Reshaping a minibinder for an Actinomycetes transcriptional regulator

The starting design is a 64-residue minibinder that lays two helices against a largely helical site on its target, a transcriptional regulator from Actinomycetes.

Target sequence: MPGPPLGYAHRVTGDKNPSPQVLESLARVLRLDDIERTYLLGLAAAHPKALRRRRPEHVPARVHELLAHLQIPAFVEGRAFDVLASNPSAVTLSPRLRPGQNRLRSLLLDPEEQAFHQDWTKATADFIAALRTTIGDDTDDPRFVELVGELALSSQRFRTLWARHDVRSLGGGTVTVHHPVVGELRLHRDKLPVDDVILVVYHPDKDSDSDEKLRLVAALSRTGSADTAHTRAAEIPRLKTL

Starting design: SRFSNMSSEEKEEFREVAKDFLKMVIKAIKRRRRSDDDDDDDGEEIINLLYNLIIMLIEIFKSS

Modelled complex:
């Protein structure tokens, strides 16, 4: 099995629907009641029906303009932790903040995101408990169903923490991360509701070492290169002191 | 396989998550039938996830 994101879905050998006998065995293993069992067996008998996806979460044009004006890393987060939009500083801080990425999926399945967080164990616990809180009653939302199913298949840590049934509101906080070019950053993460989306910003203490390093991240984002971690010290003078 | 070394606790955690996921899928399908909306391909991804999860459960518990 290759890395977590793209290789987890094995092609099933030619048969897209499990036999009724297989589904009966599954019903016994999962200890389903008669109603649940009948529904499971019904899935084998019908063509897969398209599940209704929630309408794509929309980022207003004025929020895109705001992102472009911010000099600190900023991105827009959907309800299921999808990255809907981001500014160049956010992507230079972490490539896993590109639009189309998912924050929890990256945290659990991408080794570079694991290495990025000083306290990965706490981060995973916080995000999974926050997912439960965010889902709440909305367990039939196809985006949440898809995310839970993917992570249940691909991450033992997800399975362990999900089974705890912890709940938590994940608001602002302070994190320490390890950037491949500028080194350790201590950042405050704040979540700001804007219309129906959440703007997330990372900012340092004023005049801290992290403040200076974050200005370097902003400068790197203007050159359009997020992979200059191996850039020689003469090209980025301050990297020699790290 | 990577499943052969799961502890009893890890297998039970997987059973619990798998049951929760199946309940979510069933609820989403019930919602879809009520909405009468035919123009959505996203359900194929969820059904594929369900199918892969079923295969994994069978492999994990075949000796149980």
């Amino acid at each position: 099995m290759p890395g977590p994101p793209l290789g987890y879905a094995h092609r099933v050998t030619g048969d897209k629907n499990p036999s009724p006998q297989v589904l009966e065995s599954l019903a016994r293993v999962l200890r389903l009641d008669d109603i649940e069992r009948t529904y499971l067996l019904g899935l084998a008998a019908a063509h897969p029906k398209a599940l209704r996806r929630r309408r794509p979460e929309h980022v207003p044009a004025r929020v895109h303009e705001l992102l472009a004006h911010l000099q600190i890393p900023a991105f827009v987060e959907g309800r299921a932790f999808d990255v809907l939009a981001s500014n160049p500083s956010a992507v230079t801080l972490s490539p896993r903040l590109r639009p189309g990425q998912n924050r929890l999926r990256s945290l659990l399945l991408d080794p570079e995101e694991q290495a990025f967080h000083q306290d990965w164990t706490k981060a995973t616990a916080d995000f999974i408990a926050a997912l439960r809180t965010t889902i709440g009653d909305d367990t039939d939302d196809p985006r949440f169903v898809e995310l839970v199913g993917e992570l249940a298949l691909s991450s033992q840590r997800f399975r362990t923490l999900w089974a705890r049934h912890d709940v938590r509101s994940l608001g602002g906080g302070t994190v320490t991360v390890h950037h491949p070019v500028v080194g350790e950053l201590r950042l405050h993460r704040d979540k700001l509701p804007v219309d129906d989306v959440i703007l997330v910003v990372y900012h340092p203490d004023k005049d801290s070492d992290s403040d200076e390093k974050l200005r370097l991240v902003a400068a790197l984002s203007r050159t359009g290169s997020a992979d200059t971690a191996h850039t020689r010290a003469a090209e980025i003078p301050r990297l020699k002191t790290l | 396989s990577r499943f052969s070394n799961m502890s009893s606790e890890e297998k039970e955690e997987f059973r619990e998550v798998a049951k929760d996921f199946l309940k979510m899928v069933i609820k989403a399908i019930k919602r879809r039938r009520r909405s009468d909306d035919d123009d959505d391909d996203d359900g194929e991804e969820i059904i594929n996830l369900l199918y892969n999860l079923i295969i994994m459960l069978i492999e994990i518990f075949k000796s149980s």

The binder's first helix rests Phe21 and Met24 against the target's Val145 and Val148, while its second reaches the target's Leu26 and Leu153. All structures and outcomes here are computed rather than measured, with binding changes reflecting how a structure prediction model rates each interface. Every substitution is in the binder, and each mutant is compared with the baseline, the best design so far.

How does changing arginine 15 to proline affect recognition of the target? Predicted recognition suffers greatly. In the first helix, Arg15 hydrogen-bonds to the backbone of the target's Val29 and lies against its Leu30 and Arg31. The mutant cannot be placed reliably, probably because proline both removes that reach and disrupts the helix.

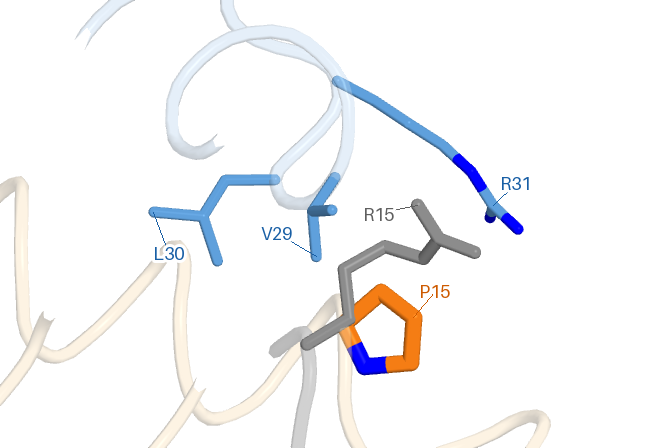
Arginine 15 to proline near the target's Val29, Leu30 and Arg31, with the old side chain gray, the new one orange and target residues blue. Here and below, any dashes link polar atoms that lie close in one sampled model; the text counts only contacts that most of the models share.

Do leucine 22 to glutamate and lysine 30 to methionine improve complementarity? No, predicted binding worsens sharply. In the baseline, Leu22 nestles against the target's Leu32 and Leu40, and Lys30 against its Tyr39. No convincing complex emerges for the mutant. Burying a charge among leucines is the likelier cause, though neither substitution is tested alone.

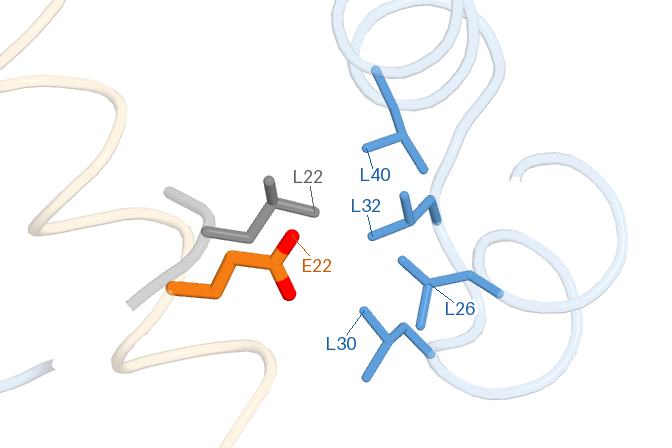
Leucine 22 to glutamate, overlaid on the earlier pose, among the target's Leu26, Leu30, Leu32 and Leu40.

Would you keep or drop the aspartate 40 to tyrosine mutant? Keep it: predicted binding improves, and it becomes the baseline. In the binder's connecting loop, Asp40 leans on the target's Ala50. Tyr40 only grazes the target's Arg52 and Arg53, while the binder's Asp41 gains contact with that Arg53. The benefit may come from a repositioned loop, since the ring itself touches so little.

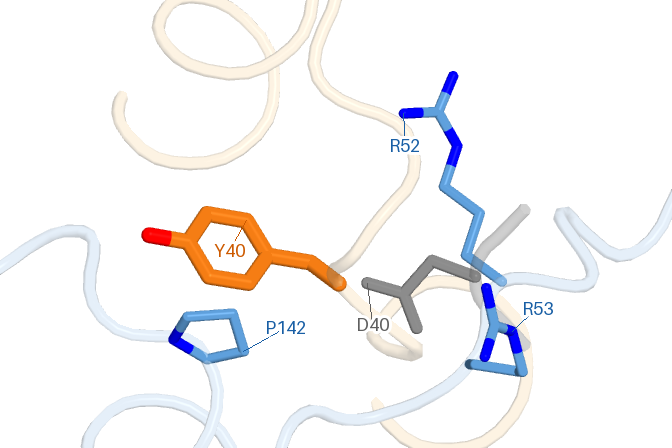
Aspartate 40 to tyrosine near the target's Arg52, Arg53 and Pro142, with the old binder overlaid on the new pose.

How would you characterise changing both leucine 49 and leucine 53 to phenylalanine? It is very unfavourable for predicted binding. On the second helix, Leu49 fits against the target's Glu146, Gly149 and Glu150, and Leu53 against its Leu153. With both enlarged, the binder finds no dependable position. Crowding is plausible, but this pair cannot show which ring is responsible.

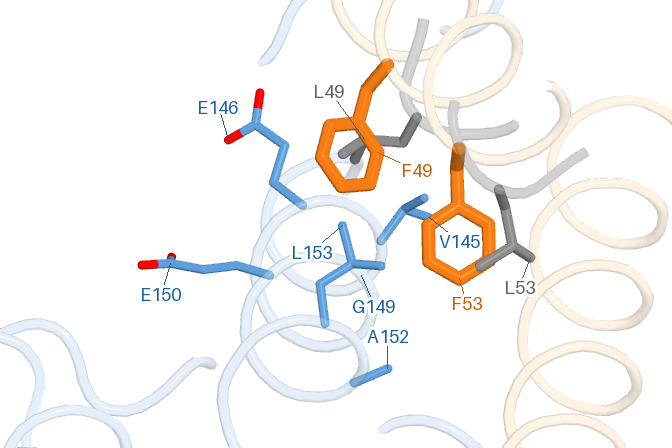
Leucines 49 and 53 to phenylalanine, facing the target's Glu146, Gly149, Glu150 and Leu153.

Is the mutant with glutamate 12 to glutamine and aspartate 38 to asparagine worse than the baseline? Yes, it is predicted to be worse. Gln12 gives up the salt bridge from Glu12 to the target's Arg31, and the binder's Arg15 loses its packing against the target's Leu30 and Arg31. Loop position 38 has no lasting contact either way. These losses seem to outweigh a new hydrogen bond from the binder's Arg33 to the target's Tyr39.

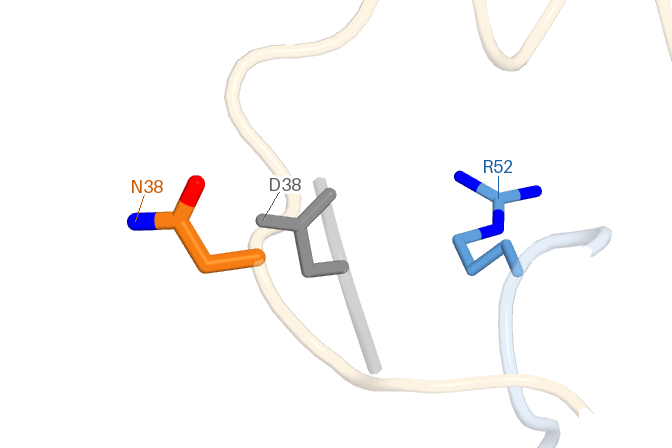
Aspartate 38 to asparagine, shown with the target's Arg52.

What does leucine 49 to phenylalanine alone do to recognition? Predicted recognition suffers badly. The leucine's fit against the target's Glu146, Gly149 and Glu150 gives way to an uncertain placement of the whole binder. This substitution is thus damaging by itself, perhaps because the helices approach too closely for a rigid ring.

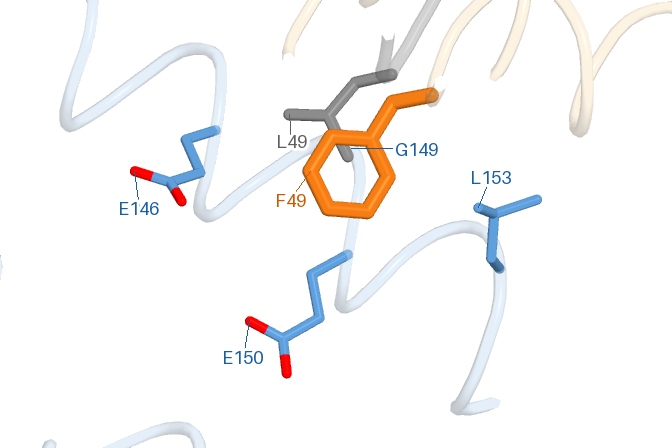
Leucine 49 to phenylalanine beside the target's Glu146, Gly149, Glu150 and Leu153.

Do glutamate 16 to aspartate and lysine 27 to glutamate improve complementarity? No, modelled binding is far worse. The shorter Asp16 keeps a hydrogen bond to the target's His165 but no longer packs against it or the nearby Ala163. Glu27 trades the lysine's hydrogen bond to the target's Thr139 for contact with its Asp140. Lost packing and neighbouring negative charges could both contribute.

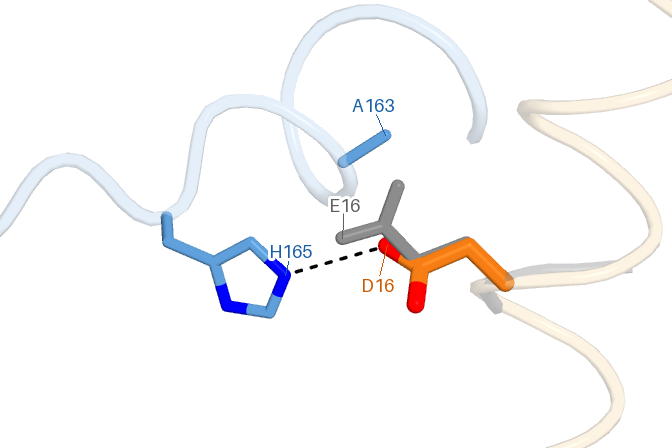
Glutamate 16 to aspartate beside the target's Ala163 and His165.

Would you keep or drop tyrosine 51 to proline? Drop it, as predicted binding falls steeply. Tyr51 rests on the target's Pro18, whereas the mutant has no trustworthy docking. Proline lacks the backbone hydrogen needed for helical bonding and probably distorts the second helix.

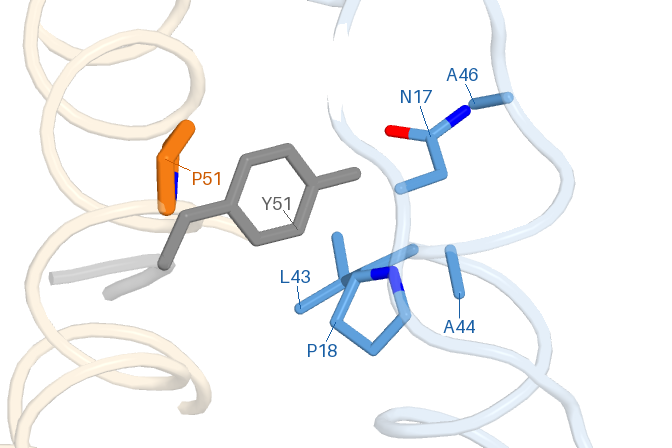
Tyrosine 51 to proline, overlaid on the earlier pose, near the target's Asn17, Pro18 and Leu43.

How would you characterise tyrosine 51 to histidine? It is neutral, with predicted binding about the same, so the baseline retains tyrosine. His51 contacts the target's Val12 in place of its Pro18. Tolerance of another ring supports the idea that proline's problem lies in the backbone.

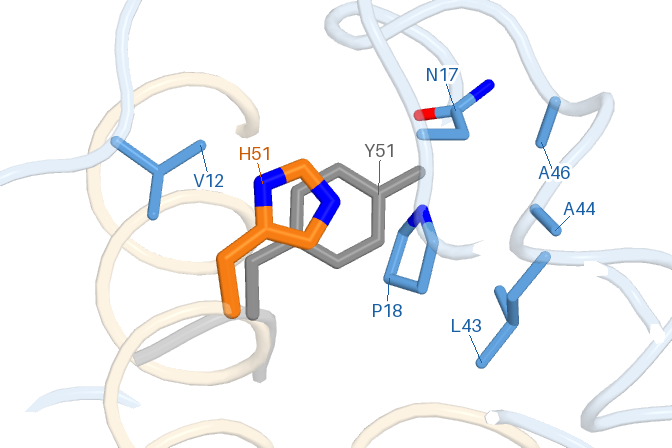
Tyrosine 51 to histidine near the target's Val12, Asn17 and Pro18.

Is the phenylalanine 14 to histidine mutant worse than the baseline? Yes, its computed binding is much worse. Phe14, on the first helix, lies against the target's Arg159, and with histidine there the complex is no longer well defined. A smaller, more polar ring may cover the arginine's long side chain poorly.

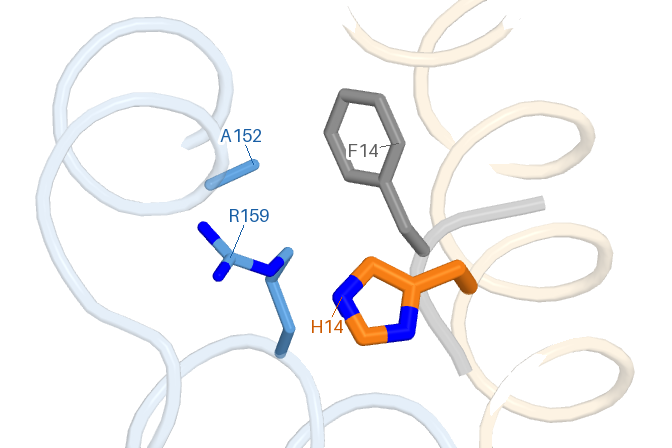
Phenylalanine 14 to histidine beside the target's Ala152 and Arg159.

How do alanine 18 to serine, arginine 33 to glutamate and glycine 43 to tyrosine together affect recognition? Predicted recognition improves, and all three enter the baseline. Gly43 in the second helix merely brushes the target's Ala50, but Tyr43 settles against its Pro142, and aromatic rings pair well with proline. Position 18 still skims the target's Leu30, and position 33 still has no persistent partner. Elsewhere, the binder's Arg31 gains a salt bridge to the target's Asp138, though packing against its His165 and Arg53 is lost. Tyr43 is a tempting explanation, but the credit belongs to the trio.

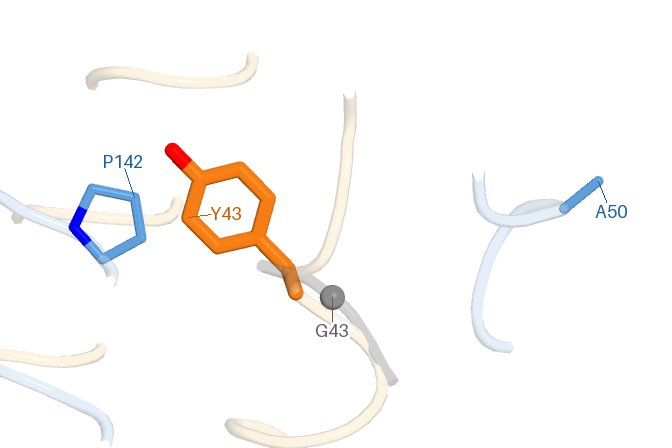
Glycine 43 to tyrosine with the target's Ala50 and Pro142.

Do arginine 2 to glutamate and phenylalanine 21 to leucine improve complementarity? No, predicted binding worsens greatly. Position 2 makes no stable contact in either form. Phe21 spans the target's Val145, Val148 and Gly149, while Leu21 misses Val145. The salt bridge to the target's Asp138 also goes, along with some packing on its Glu146. Leucine may underfill this hydrophobic patch, although its effect is not isolated.

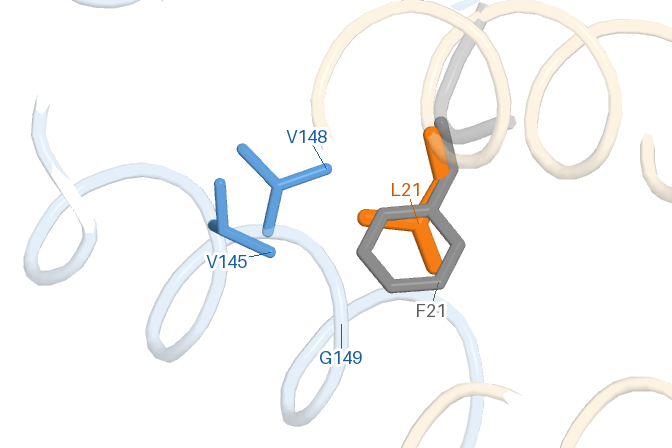
Phenylalanine 21 to leucine facing the target's Val145, Val148 and Gly149.

Would you keep or drop a mutant combining phenylalanine 14 to lysine, methionine 24 to phenylalanine and aspartate 41 to tryptophan? Drop it, since expected binding suffers severely. In the baseline, Phe14 covers the target's Arg159, Met24 fits among its Thr139, Phe144, Val145 and Val148, and Asp41 just reaches its Arg52. The mutant adopts no credible arrangement. Losing Phe14 could suffice, given the histidine result, but the two bulkier residues may also interfere.

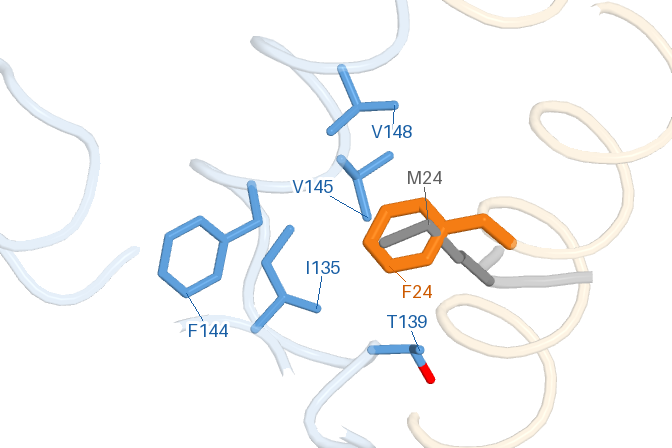
Methionine 24 to phenylalanine among the target's Thr139, Phe144, Val145 and Val148.

How would you characterise leucine 49 to lysine with isoleucine 55 to phenylalanine? It is unfavourable, as predicted binding declines. Lys49 retains the leucine's partners and adds the target's Leu153, while position 55 stays without a regular contact. The binder's Glu44 gains a salt bridge to the target's Lys16, but other binder residues lose packing on its Val29, Leu43 and Glu146. Flexible lysine seems easier to accommodate than a ring, though the local contacts do not explain the decline.

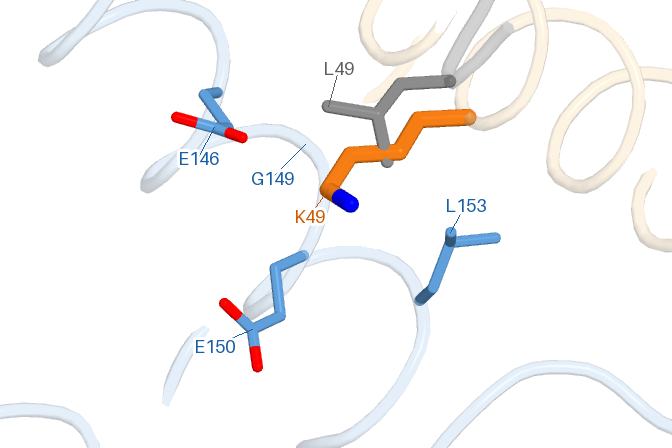
Leucine 49 to lysine beside the target's Glu146, Gly149, Glu150 and Leu153.

Is the mutant with lysine 30 to arginine and leucine 53 to phenylalanine worse than the baseline? No, it is predicted to be better, and both substitutions carry forward. Arg30 loses the lysine's hydrogen bond to the target's Tyr39 but lies against both that ring and the target's Ile35. Phe53 keeps contact with the target's Leu153 and extends over its Gly149, where the absent side chain may leave room. The binder also shifts, bringing Phe14 onto the target's Leu153 and losing a hydrogen bond to its Trp162. Either substitution, or both, could drive the gain.

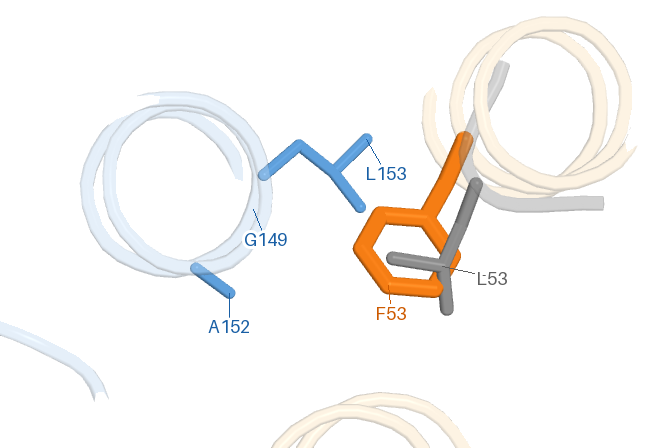
Leucine 53 to phenylalanine near the target's Gly149, Ala152 and Leu153, with the old binder overlaid on the new pose.

On this shifted baseline, how does leucine 49 to phenylalanine affect recognition? Predicted recognition suffers heavily. Leu49 now sits against the target's Pro142, Val145 and Glu146, yet the ring again leaves the binder without a reliable placement. The position apparently remains too tight for it.

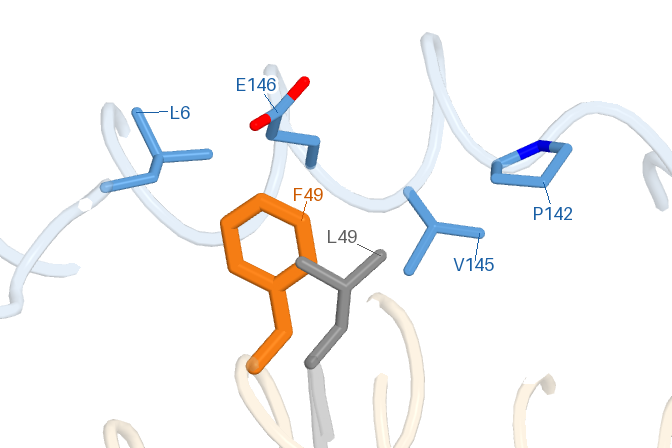
Leucine 49 to phenylalanine, overlaid on the earlier pose, near the target's Pro142, Val145 and Glu146.

The best design overall carries Ser18, Arg30, Glu33, Tyr40, Tyr43 and Phe53. Its interface is modelled with confidence, and it is predicted to bind far better than the start.

Final design: SRFSNMSSEEKEEFREVSKDFLKMVIKAIRRRERSDDDDYDDYEEIINLLYNFIIMLIEIFKSS

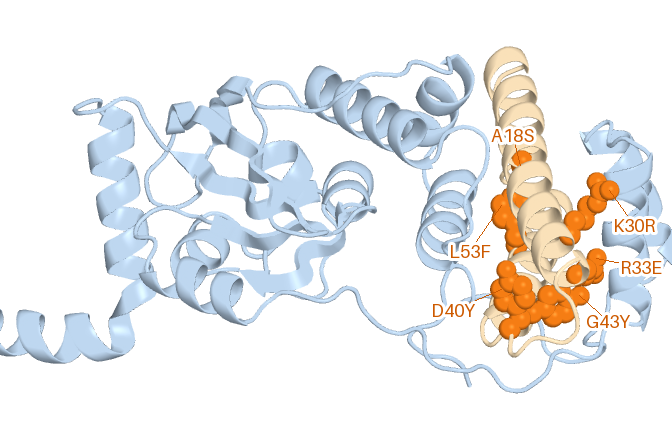
The final complex, with the target pale blue, the binder pale orange and side chains that differ from the start as orange spheres.

Against this target, the predictions favour two unbroken helices with a hydrophobic face. On the first, they favour Phe14 against the target's Arg159, Phe21 and Met24 over its Val145 and Val148, and Leu22 against its Leu32 and Leu40, although only position 14 among these is tested alone. On the second, they favour leucine at 49 and, together with Arg30, phenylalanine at 53 over the target's Gly149 and Leu153. Position 51 accepts tyrosine or histidine. Tyrosine is preferred to aspartate at loop position 40, and tyrosine at 43 is favoured in company with Ser18 and Glu33.

Around that core, the best modelled interface pairs the binder's Glu12 with the target's Arg31, the binder's Asp20 with the target's Arg132, and the binder's Arg31 and Arg32 with the target's Asp140. The predictions disfavour proline at helical positions 15 and 51, histidine at 14, phenylalanine at 49 and, less certainly, a charge at 22.